# A nanobody against MsrA, one round at a time

The target is bacterial peptide methionine sulfoxide reductase MsrA.

Target sequence: MRLSLALSLLLLVACRSASTGSEARPEPSASGAATRRQVGTNPGGVGAGTPLAPQPGHQLAAFAAGCFWGVEDNFRQVPGVLATAVGYTGGKTERPSYEDVCSHTTGHAEAVLVEFDPAQVTYAQLLVVFLKNHDPTTVNRQGPDVGDQYRSDIFTFDAAQAEAARSAIAREEKELGSPIATRVDTLGAFWKAEEYHQQYDEKTGTHSCPIPKGVPRR

Starting nanobody, numbered sequentially along the chain: DVQLVESGGGLVQPGGSLRLSCAASGFTFNYGGMGWFRQAPGKEREFIGAIRWGSGRKYYADSEQGRFTISRDNSKNTLYLQMNSLRPEDTAVYYCAKDRFFSGYFYDEKYAQYWGQGTLVTVSS

Co-folded model of the target and the binder:
Amino acid sequence: MRLSLALSLLLLVACRSASTGSEARPEPSASGAATRRQVGTNPGGVGAGTPLAPQPGHQLAAFAAGCFWGVEDNFRQVPGVLATAVGYTGGKTERPSYEDVCSHTTGHAEAVLVEFDPAQVTYAQLLVVFLKNHDPTTVNRQGPDVGDQYRSDIFTFDAAQAEAARSAIAREEKELGSPIATRVDTLGAFWKAEEYHQQYDEKTGTHSCPIPKGVPRR
Amino acid sequence: DVQLVESGGGLVQPGGSLRLSCAASGFTFNYGGMGWFRQAPGKEREFIGAIRWGSGRKYYADSEQGRFTISRDNSKNTLYLQMNSLRPEDTAVYYCAKDRFFSGYFYDEKYAQYWGQGTLVTVSS
């Protein structure tokens, strides 16, 4: 009895795409001059009893730009980013699971928490990385991923970050010649996603966001 | 404004090699994606491969089977396609394309916002 494709539809959006069909092999970690990233610890946890505290002298930032697997991978390529975690924030439910968020009912975005050394990379530079590595012009979607969980949103830790975020958005709108849909919201609780989501692209050696059938990942 | 100019096409014998170049100008950021498509006579345009400019991560269509290599030179804003072991069925107009944002959907040509004029590659004895 073959398993029905209808079962795959229950968990449609991005939830299982990278676990099936990829021929990618883990690359040896010891290659050329490429920047090396630790498959790292999360910079912190969120929710009841879990503090959001960076190490002394470091700062935190939080961004939503669609599927958080690829977004996390992009930030981990930036010199001065020390640790990252993927999770859920900006919604109304507490302690959401990935399945809860995939139901599109929680109001949470898929987001990346970034710990950085401000002596090596500034928050303004992280805003450039954010705005230049996704489509910030669409509302509640990123490409084929439809739902408020895939929105463009900057979750700010304080007023200085909110001001910098709004300035970066205004500059990007001027450069594009059109409005962008990126929101700026005060960070509330950040709910760390399940461990198998953390550093997913690095752990699997795959490119996590959807690629059509018949186009192999390398 | 944004311009993509392909070069390096021409006539080559089966089994030969060519390197195509795509010079990009008219934009000021080092992020997003660039890639190659081709259109053989009487066929739809098909994706060959792409590179995410910032990270250097590459994607290739299954049909290439390792014969083609994408590379870049950031200092010259130039994308390359190294084609080896060429076959008559590789005869096509080869296009360079760019996605402003590299949303991860570049393999679908409707997400490529800028296109070059194409360069003809003919593989024949």

Every structure here is a model, and every verdict on binding is predicted from the modelled interface rather than measured.

## Round 1: Y59I

The first change replaces Y59 in the nanobody's CDR2 with isoleucine. The starting design, our first incumbent, has no reliable placement on MsrA, so we cannot say what the tyrosine touches.

The variant scores about level with the incumbent and is set aside. I59 lies against target H207 and I211, a reasonable home for an aliphatic side chain, but that brings no predicted advantage.

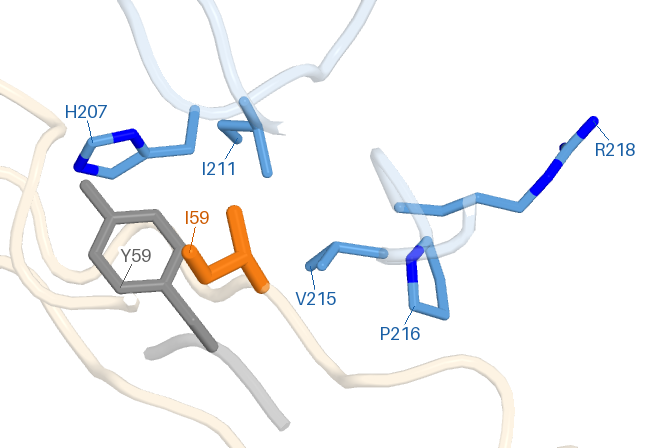
Y59I near target H207 and I211, with the old side chain in gray, the new one in orange and target residues in blue. These views use one predicted model apiece and draw its polar contacts as dashes; a bond that most other predictions lack is treated as absent in the text.

## Round 2: R52L/Y105V

R52 in CDR2 becomes leucine and Y105 in CDR3 becomes valine. Neither original residue has partners we can assign.

The modelled interaction gets weaker, and the pair is dropped. This variant has no dependable pose either. Both changes remove hydrogen-bonding groups and shorten the side chain, which may matter, but the cost cannot be divided between them.

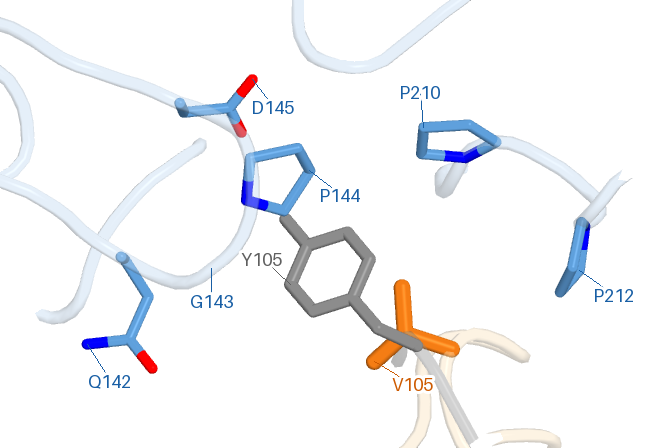
Y105V, with target Q142, G143, P144 and D145.

## Round 3: R57D

This change reverses the charge at CDR2 position 57, where the arginine's contacts in the starting design are unknown.

It scores below the incumbent, which stays. The model again fails to place the nanobody convincingly. A preference for positive charge or for a long side chain is plausible, though no contacts in this round confirm either.

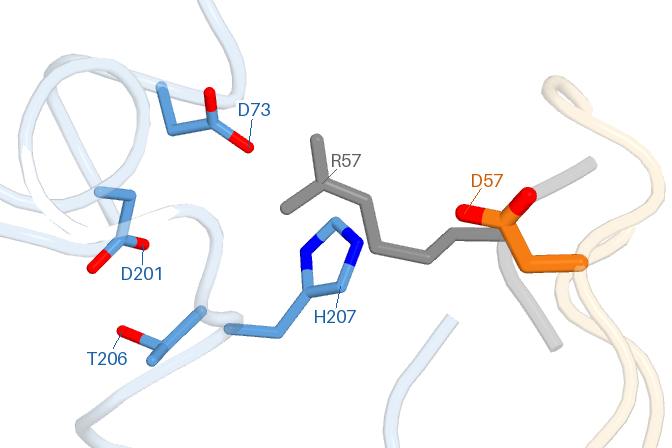
R57D, with target D73, D201 and H207.

## Round 4: Y31D

In CDR1, Y31 gives way to a small, acidic aspartate. The tyrosine's partners are likewise undefined at this stage.

The predicted interaction is essentially unchanged, so Y31 remains. With both poses uncertain, the tie says little about what this position prefers.

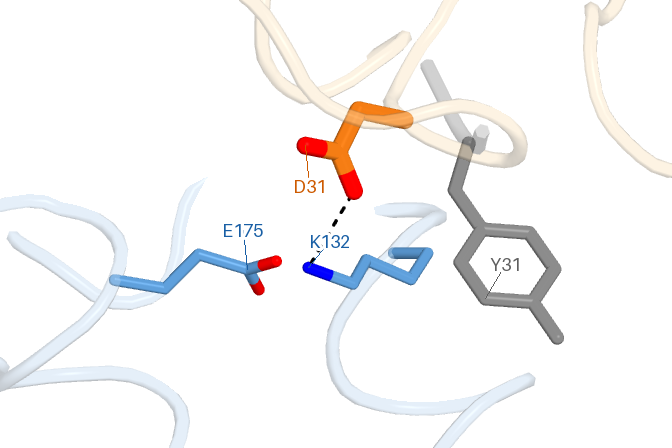
Y31D near target K132 and E175, with the old binder laid onto the new pose.

## Round 5: F101W

F101 in CDR3, which has no assignable contacts, is enlarged to tryptophan.

The modelled interaction gets stronger, and F101W becomes the incumbent. There is now an interpretable pose, with W101 resting against target K132, H134, D135, P136 and L176. The broader indole probably covers this patch better than a phenyl ring can, meeting the nonpolar surfaces of the proline, the leucine and the lysine stem.

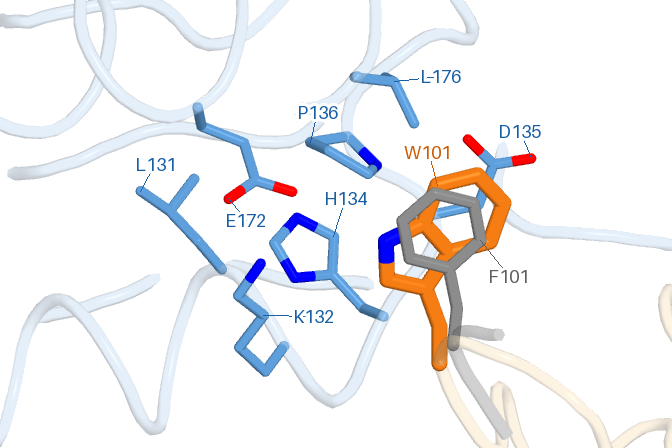
F101W among target K132, H134, D135, P136 and L176.

## Round 6: R52N

With W101 in place, R52 in CDR2 is shortened to asparagine. The arginine lies against target N74 and hydrogen-bonds to it.

The two designs score about the same, and R52 stays. The pose shifts, and N52 hydrogen-bonds to target N133 instead. One polar contact seems to substitute for another, suggesting that a positive charge is not essential here in this background.

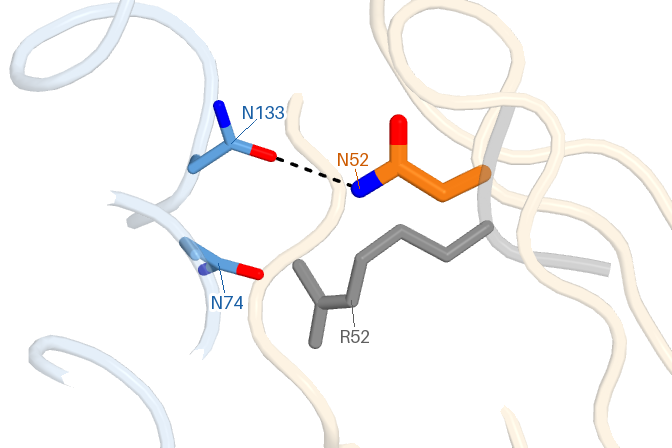
R52N, with target N74 and N133.

## Round 7: K58T/D99M

Two charges are removed together, as K58 in CDR2 becomes threonine and D99 in CDR3 becomes methionine. Neither original side chain touches the target consistently.

The pair scores above the incumbent, and both changes are carried forward with W101. The new residues make no lasting contact either, but the nanobody resettles. Its R52 gains a hydrogen bond to target N133, its W101 gains one to target E172, and its F102 forms a backbone-to-backbone hydrogen bond with target K132.

Binder R100 also loses its close approach to the like-charged target K132. In exchange, binder Y31 leaves that lysine and binder Y105 gives up a hydrogen bond to the backbone of target Q142. The benefit looks indirect, perhaps through loop conformation, and cannot be credited to either change alone.

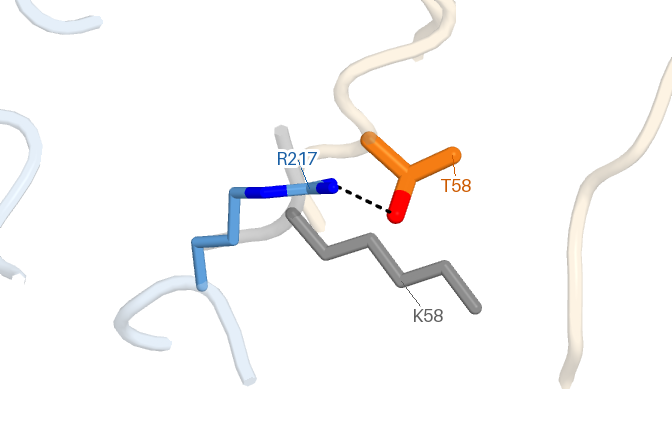
K58T, with target R217.

## Round 8: Y31R

Y31 in CDR1 now sits against target V78, V128 and V129, and makes a backbone hydrogen bond with target N133. It is changed to arginine.

The modelled interaction holds roughly steady, and the tyrosine is retained. R31 forms salt bridges with target E172 and E175, but also lies against the positive K132. As the pose moves, binder G32, W53 and S103 pick up contacts, while binder R100 loses target L176 and binder W101 loses its packing on target K132 and its hydrogen bond to E172. The gains and losses appear to cancel, so new salt bridges need weighing against what they displace.

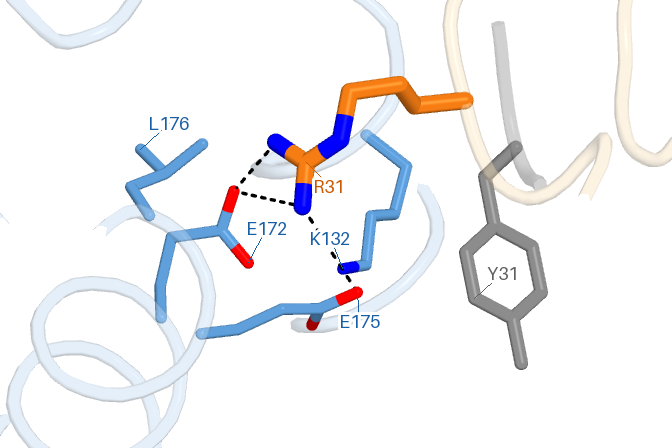
Y31R near target K132, E172 and E175, with the old binder superposed on the new pose.

## Round 9: S103P

S103 in CDR3, which rests against target H134, is replaced by proline.

This variant scores far above the incumbent and takes its place, adding P103 to T58, M99 and W101. The proline touches the same histidine, and the differences appear at its neighbours as the pose adjusts. Binder Y105 trades packing on target G143 for a hydrogen bond to D145, binder F106 settles onto target Q142 and G143, and binder W101 leaves target K132.

Proline restricts the backbone, so a likely explanation is that it holds CDR3 in a shape that presents the nearby aromatic rings well.

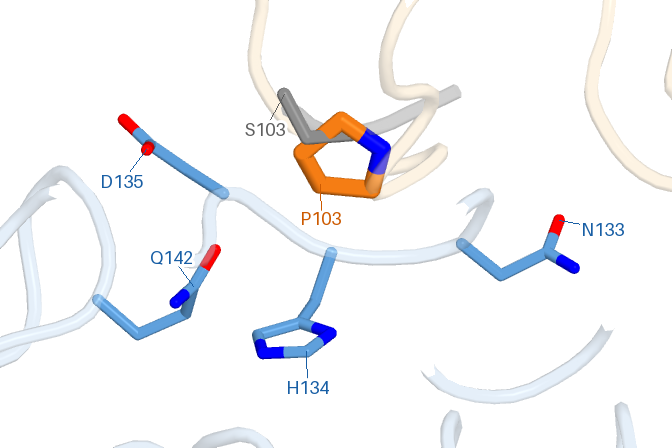
S103P, with target N133, H134, D135 and Q142.

## Round 10: R57K/Y107F

Two conservative changes come together. R57 in CDR2 forms a salt bridge with target D73, hydrogen-bonds to Q77 and lies along Q77 and H207. Y107 in CDR3 has no persistent partner on MsrA.

The result is a near tie, and the incumbent stands. In a shifted pose, K57 keeps target D73 and H207 but loses Q77, while F107 remains unengaged. Taken with R57D in round 3, this suggests that a positive charge facing target D73 matters more than arginine's extra hydrogen bond.

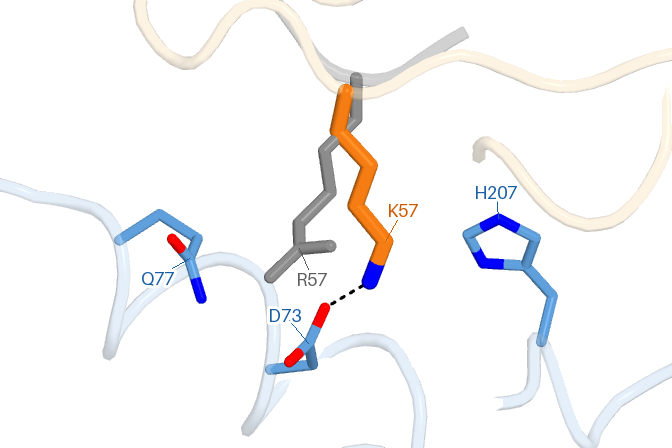
R57K, with target D73, Q77 and H207.

## Round 11: G32N/P103A

G32 in CDR1, which only grazes target K132 and N133, becomes asparagine. P103 in CDR3, seated on target H134, becomes alanine.

The modelled interaction gets weaker, and neither change is kept. N32 finds no steady partner, and A103 merely brushes target N133, H134 and Q142. The pose shifts, with binder R52 exchanging its hydrogen bond to target N133 for a salt bridge to target D73. Binder W53 gains target V78 and V129, while binder Y31 loses V129.

Glycine and proline both have unusual backbone preferences, so either replacement could reshape a loop. This round cannot separate them.

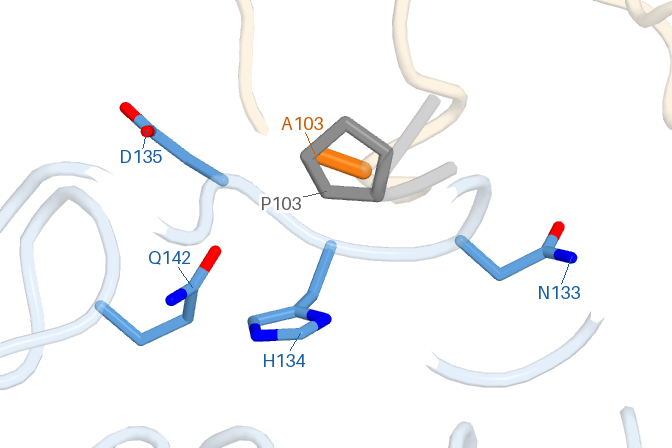
P103A, with target N133, H134 and Q142.

## Round 12: R52H

Histidine replaces R52 in CDR2. In the incumbent, this arginine touches both target N74 and N133 and hydrogen-bonds to each.

The variant scores far below the incumbent and is discarded. No trustworthy pose remains, so the histidine's contacts cannot be read. A short, rigid ring may be unable to bridge the two asparagines. Length is unlikely to be the whole story, since asparagine is tolerated in round 6, albeit in an earlier background.

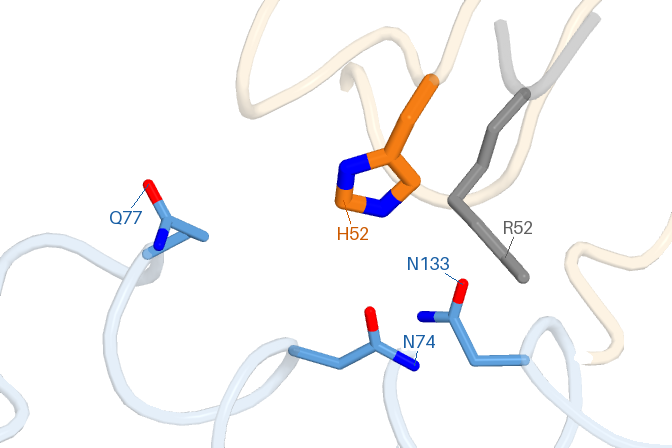
R52H, with target N74, Q77 and N133.

## Round 13: W101F/P103N

In CDR3, W101 returns to phenylalanine and P103 becomes asparagine. The tryptophan covers target P136, T137 and L176 and hydrogen-bonds to E172, while the proline meets target H134.

Here the modelled interaction gets much weaker, leaving the incumbent in place. The pose shifts, F101 reaches only target H134, and N103 has no stable contact. Phenylalanine lacks the indole NH, and asparagine lacks proline's restraint. Rounds 5 and 9 suggest that both losses contribute, though their shares are unknown.

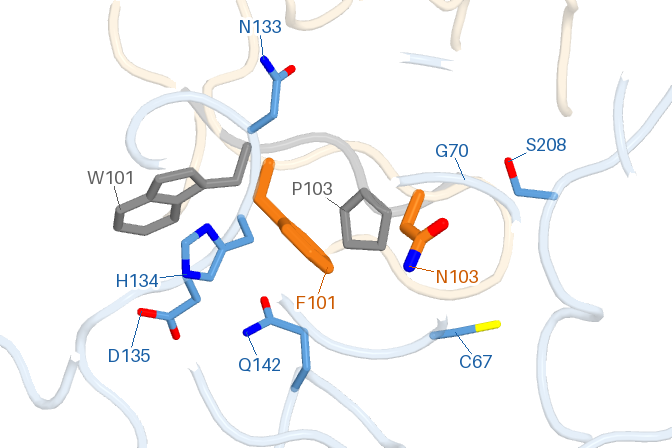
W101F/P103N near target N133, H134, D135 and Q142, with the old binder overlaid on the new pose.

## Round 14: G32N

G32N is now made alone, with P103 intact. The CDR1 glycine has only glancing contact with target K132 and N133.

The design scores far below the incumbent, so glycine stays. The model can no longer settle on a pose. There may be little room for a side chain here, or the loop may need glycine's backbone freedom. This change is evidently costly by itself, but the contacts do not explain why the drop is milder when P103A accompanies it in round 11.

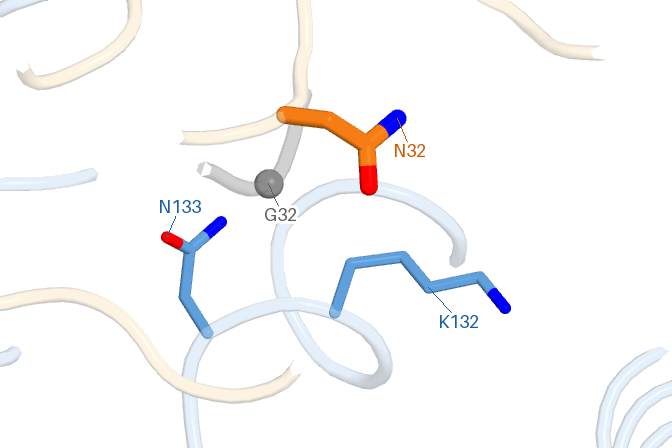
G32N, with target K132 and N133.

## Round 15: R52H/Y111S

R52H in CDR2 is paired with Y111S in CDR3. The arginine bridges target N74 and N133, and the tyrosine lies against target D135 and hydrogen-bonds to it.

The modelled interaction is much weaker, and the pair is dropped. The nanobody adopts a different pose, in which H52 hydrogen-bonds to target N133 and S111 has no regular partner. Serine is probably too short to replace the tyrosine's contact. However, R52H alone already causes a large drop, so we cannot tell what Y111S costs.

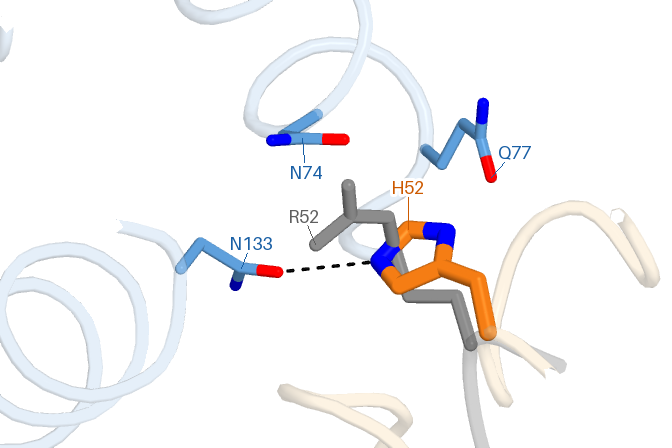
The R52H change of the pair, with target N74, Q77 and N133.

## Round 16: G32Y

G32 in CDR1, lightly touching target K132 and N133, is this time replaced by tyrosine.

It scores far below the incumbent and is not carried forward. Y32 does lie against target K132, but the pose shifts and binder R52 loses its hydrogen bond to target N133. An amide and an aromatic ring have now both fared badly, which supports a need for minimal bulk or for glycine's backbone geometry.

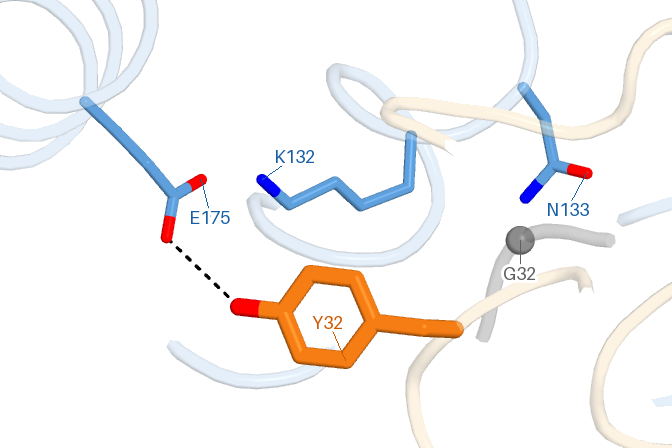
G32Y, with target K132, N133 and E175.

## Round 17: Y105G

Y105 in CDR3 is cut back to glycine. The tyrosine rests on target P144 and C209 and hydrogen-bonds to D145.

The modelled interaction gets far weaker, and the incumbent holds. G105 only skims target P212. In the shifted pose, binder R100 gains a salt bridge to target E172 and a hydrogen bond to the L131 backbone, but approaches the positive K132. Binder R52 loses its bond to target N133, and binder W101 comes off target P136 and T137.

The tyrosine probably anchors the wider interface, although extra loop flexibility from glycine could also contribute.

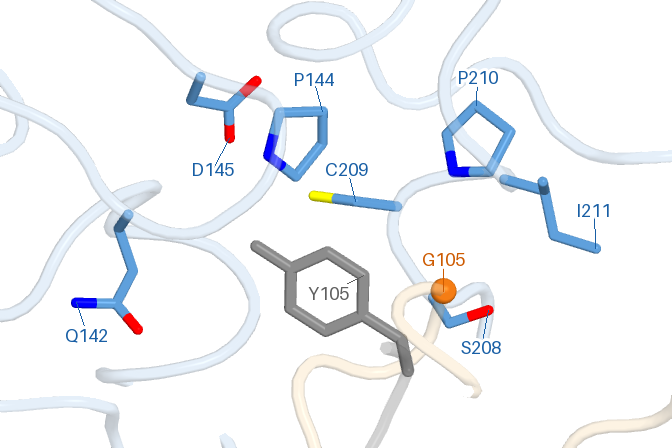
Y105G, with target P144, D145 and C209.

## The best design and what MsrA wants

The best design overall is the round 9 variant, K58T/D99M/F101W/S103P. It scores far above the start, and its interface is predicted with confidence.

Final sequence: DVQLVESGGGLVQPGGSLRLSCAASGFTFNYGGMGWFRQAPGKEREFIGAIRWGSGRTYYADSEQGRFTISRDNSKNTLYLQMNSLRPEDTAVYYCAKMRWFPGYFYDEKYAQYWGQGTLVTVSS

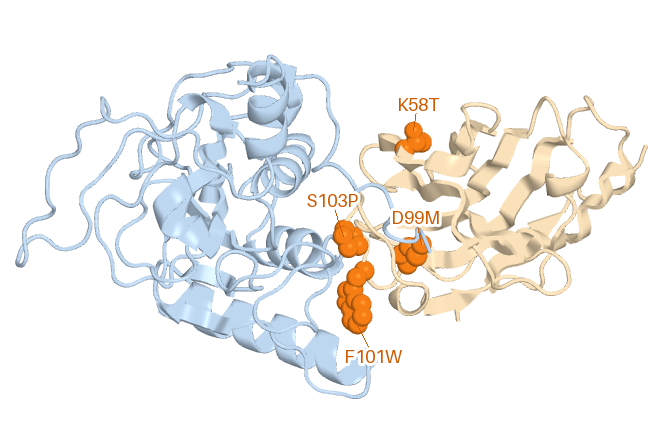
The whole final complex, with MsrA in pale blue, the nanobody in pale orange and the side chains that differ from the start as orange spheres.

The predictions favor an aromatic, conformationally restrained CDR3. Tryptophan at binder position 101 covers target P136, T137 and L176 and hydrogen-bonds to E172. Proline at 103 sits on target H134, beside the backbone hydrogen bond from binder F102 to target K132. Tyrosine at 105 supplies a ring for target P144 and C209 and a hydrogen bond to D145. Binder F106 on target Q142 to P144 and binder Y111 on target D135 extend this surface, though neither is tested alone.

In CDR2, the models favor arginine at 52 to bridge target N74 and N133, and a positive residue at 57 facing target D73, where lysine appears to serve as well. In CDR1 they favor glycine at 32. Position 31 is more permissive: tyrosine lies on target V128 and V129, but arginine ties with it in an earlier background. Binder T58 and M99 help as a pair, apparently without touching the target steadily.

The predictions argue against adding bulk at binder position 32, placing histidine at 52 or aspartate at 57, and stripping the ring from 105. They also disfavor giving up W101 and P103 together. Any new contact is best judged across the whole modelled interface, because a local gain often comes with a shift that costs contacts elsewhere.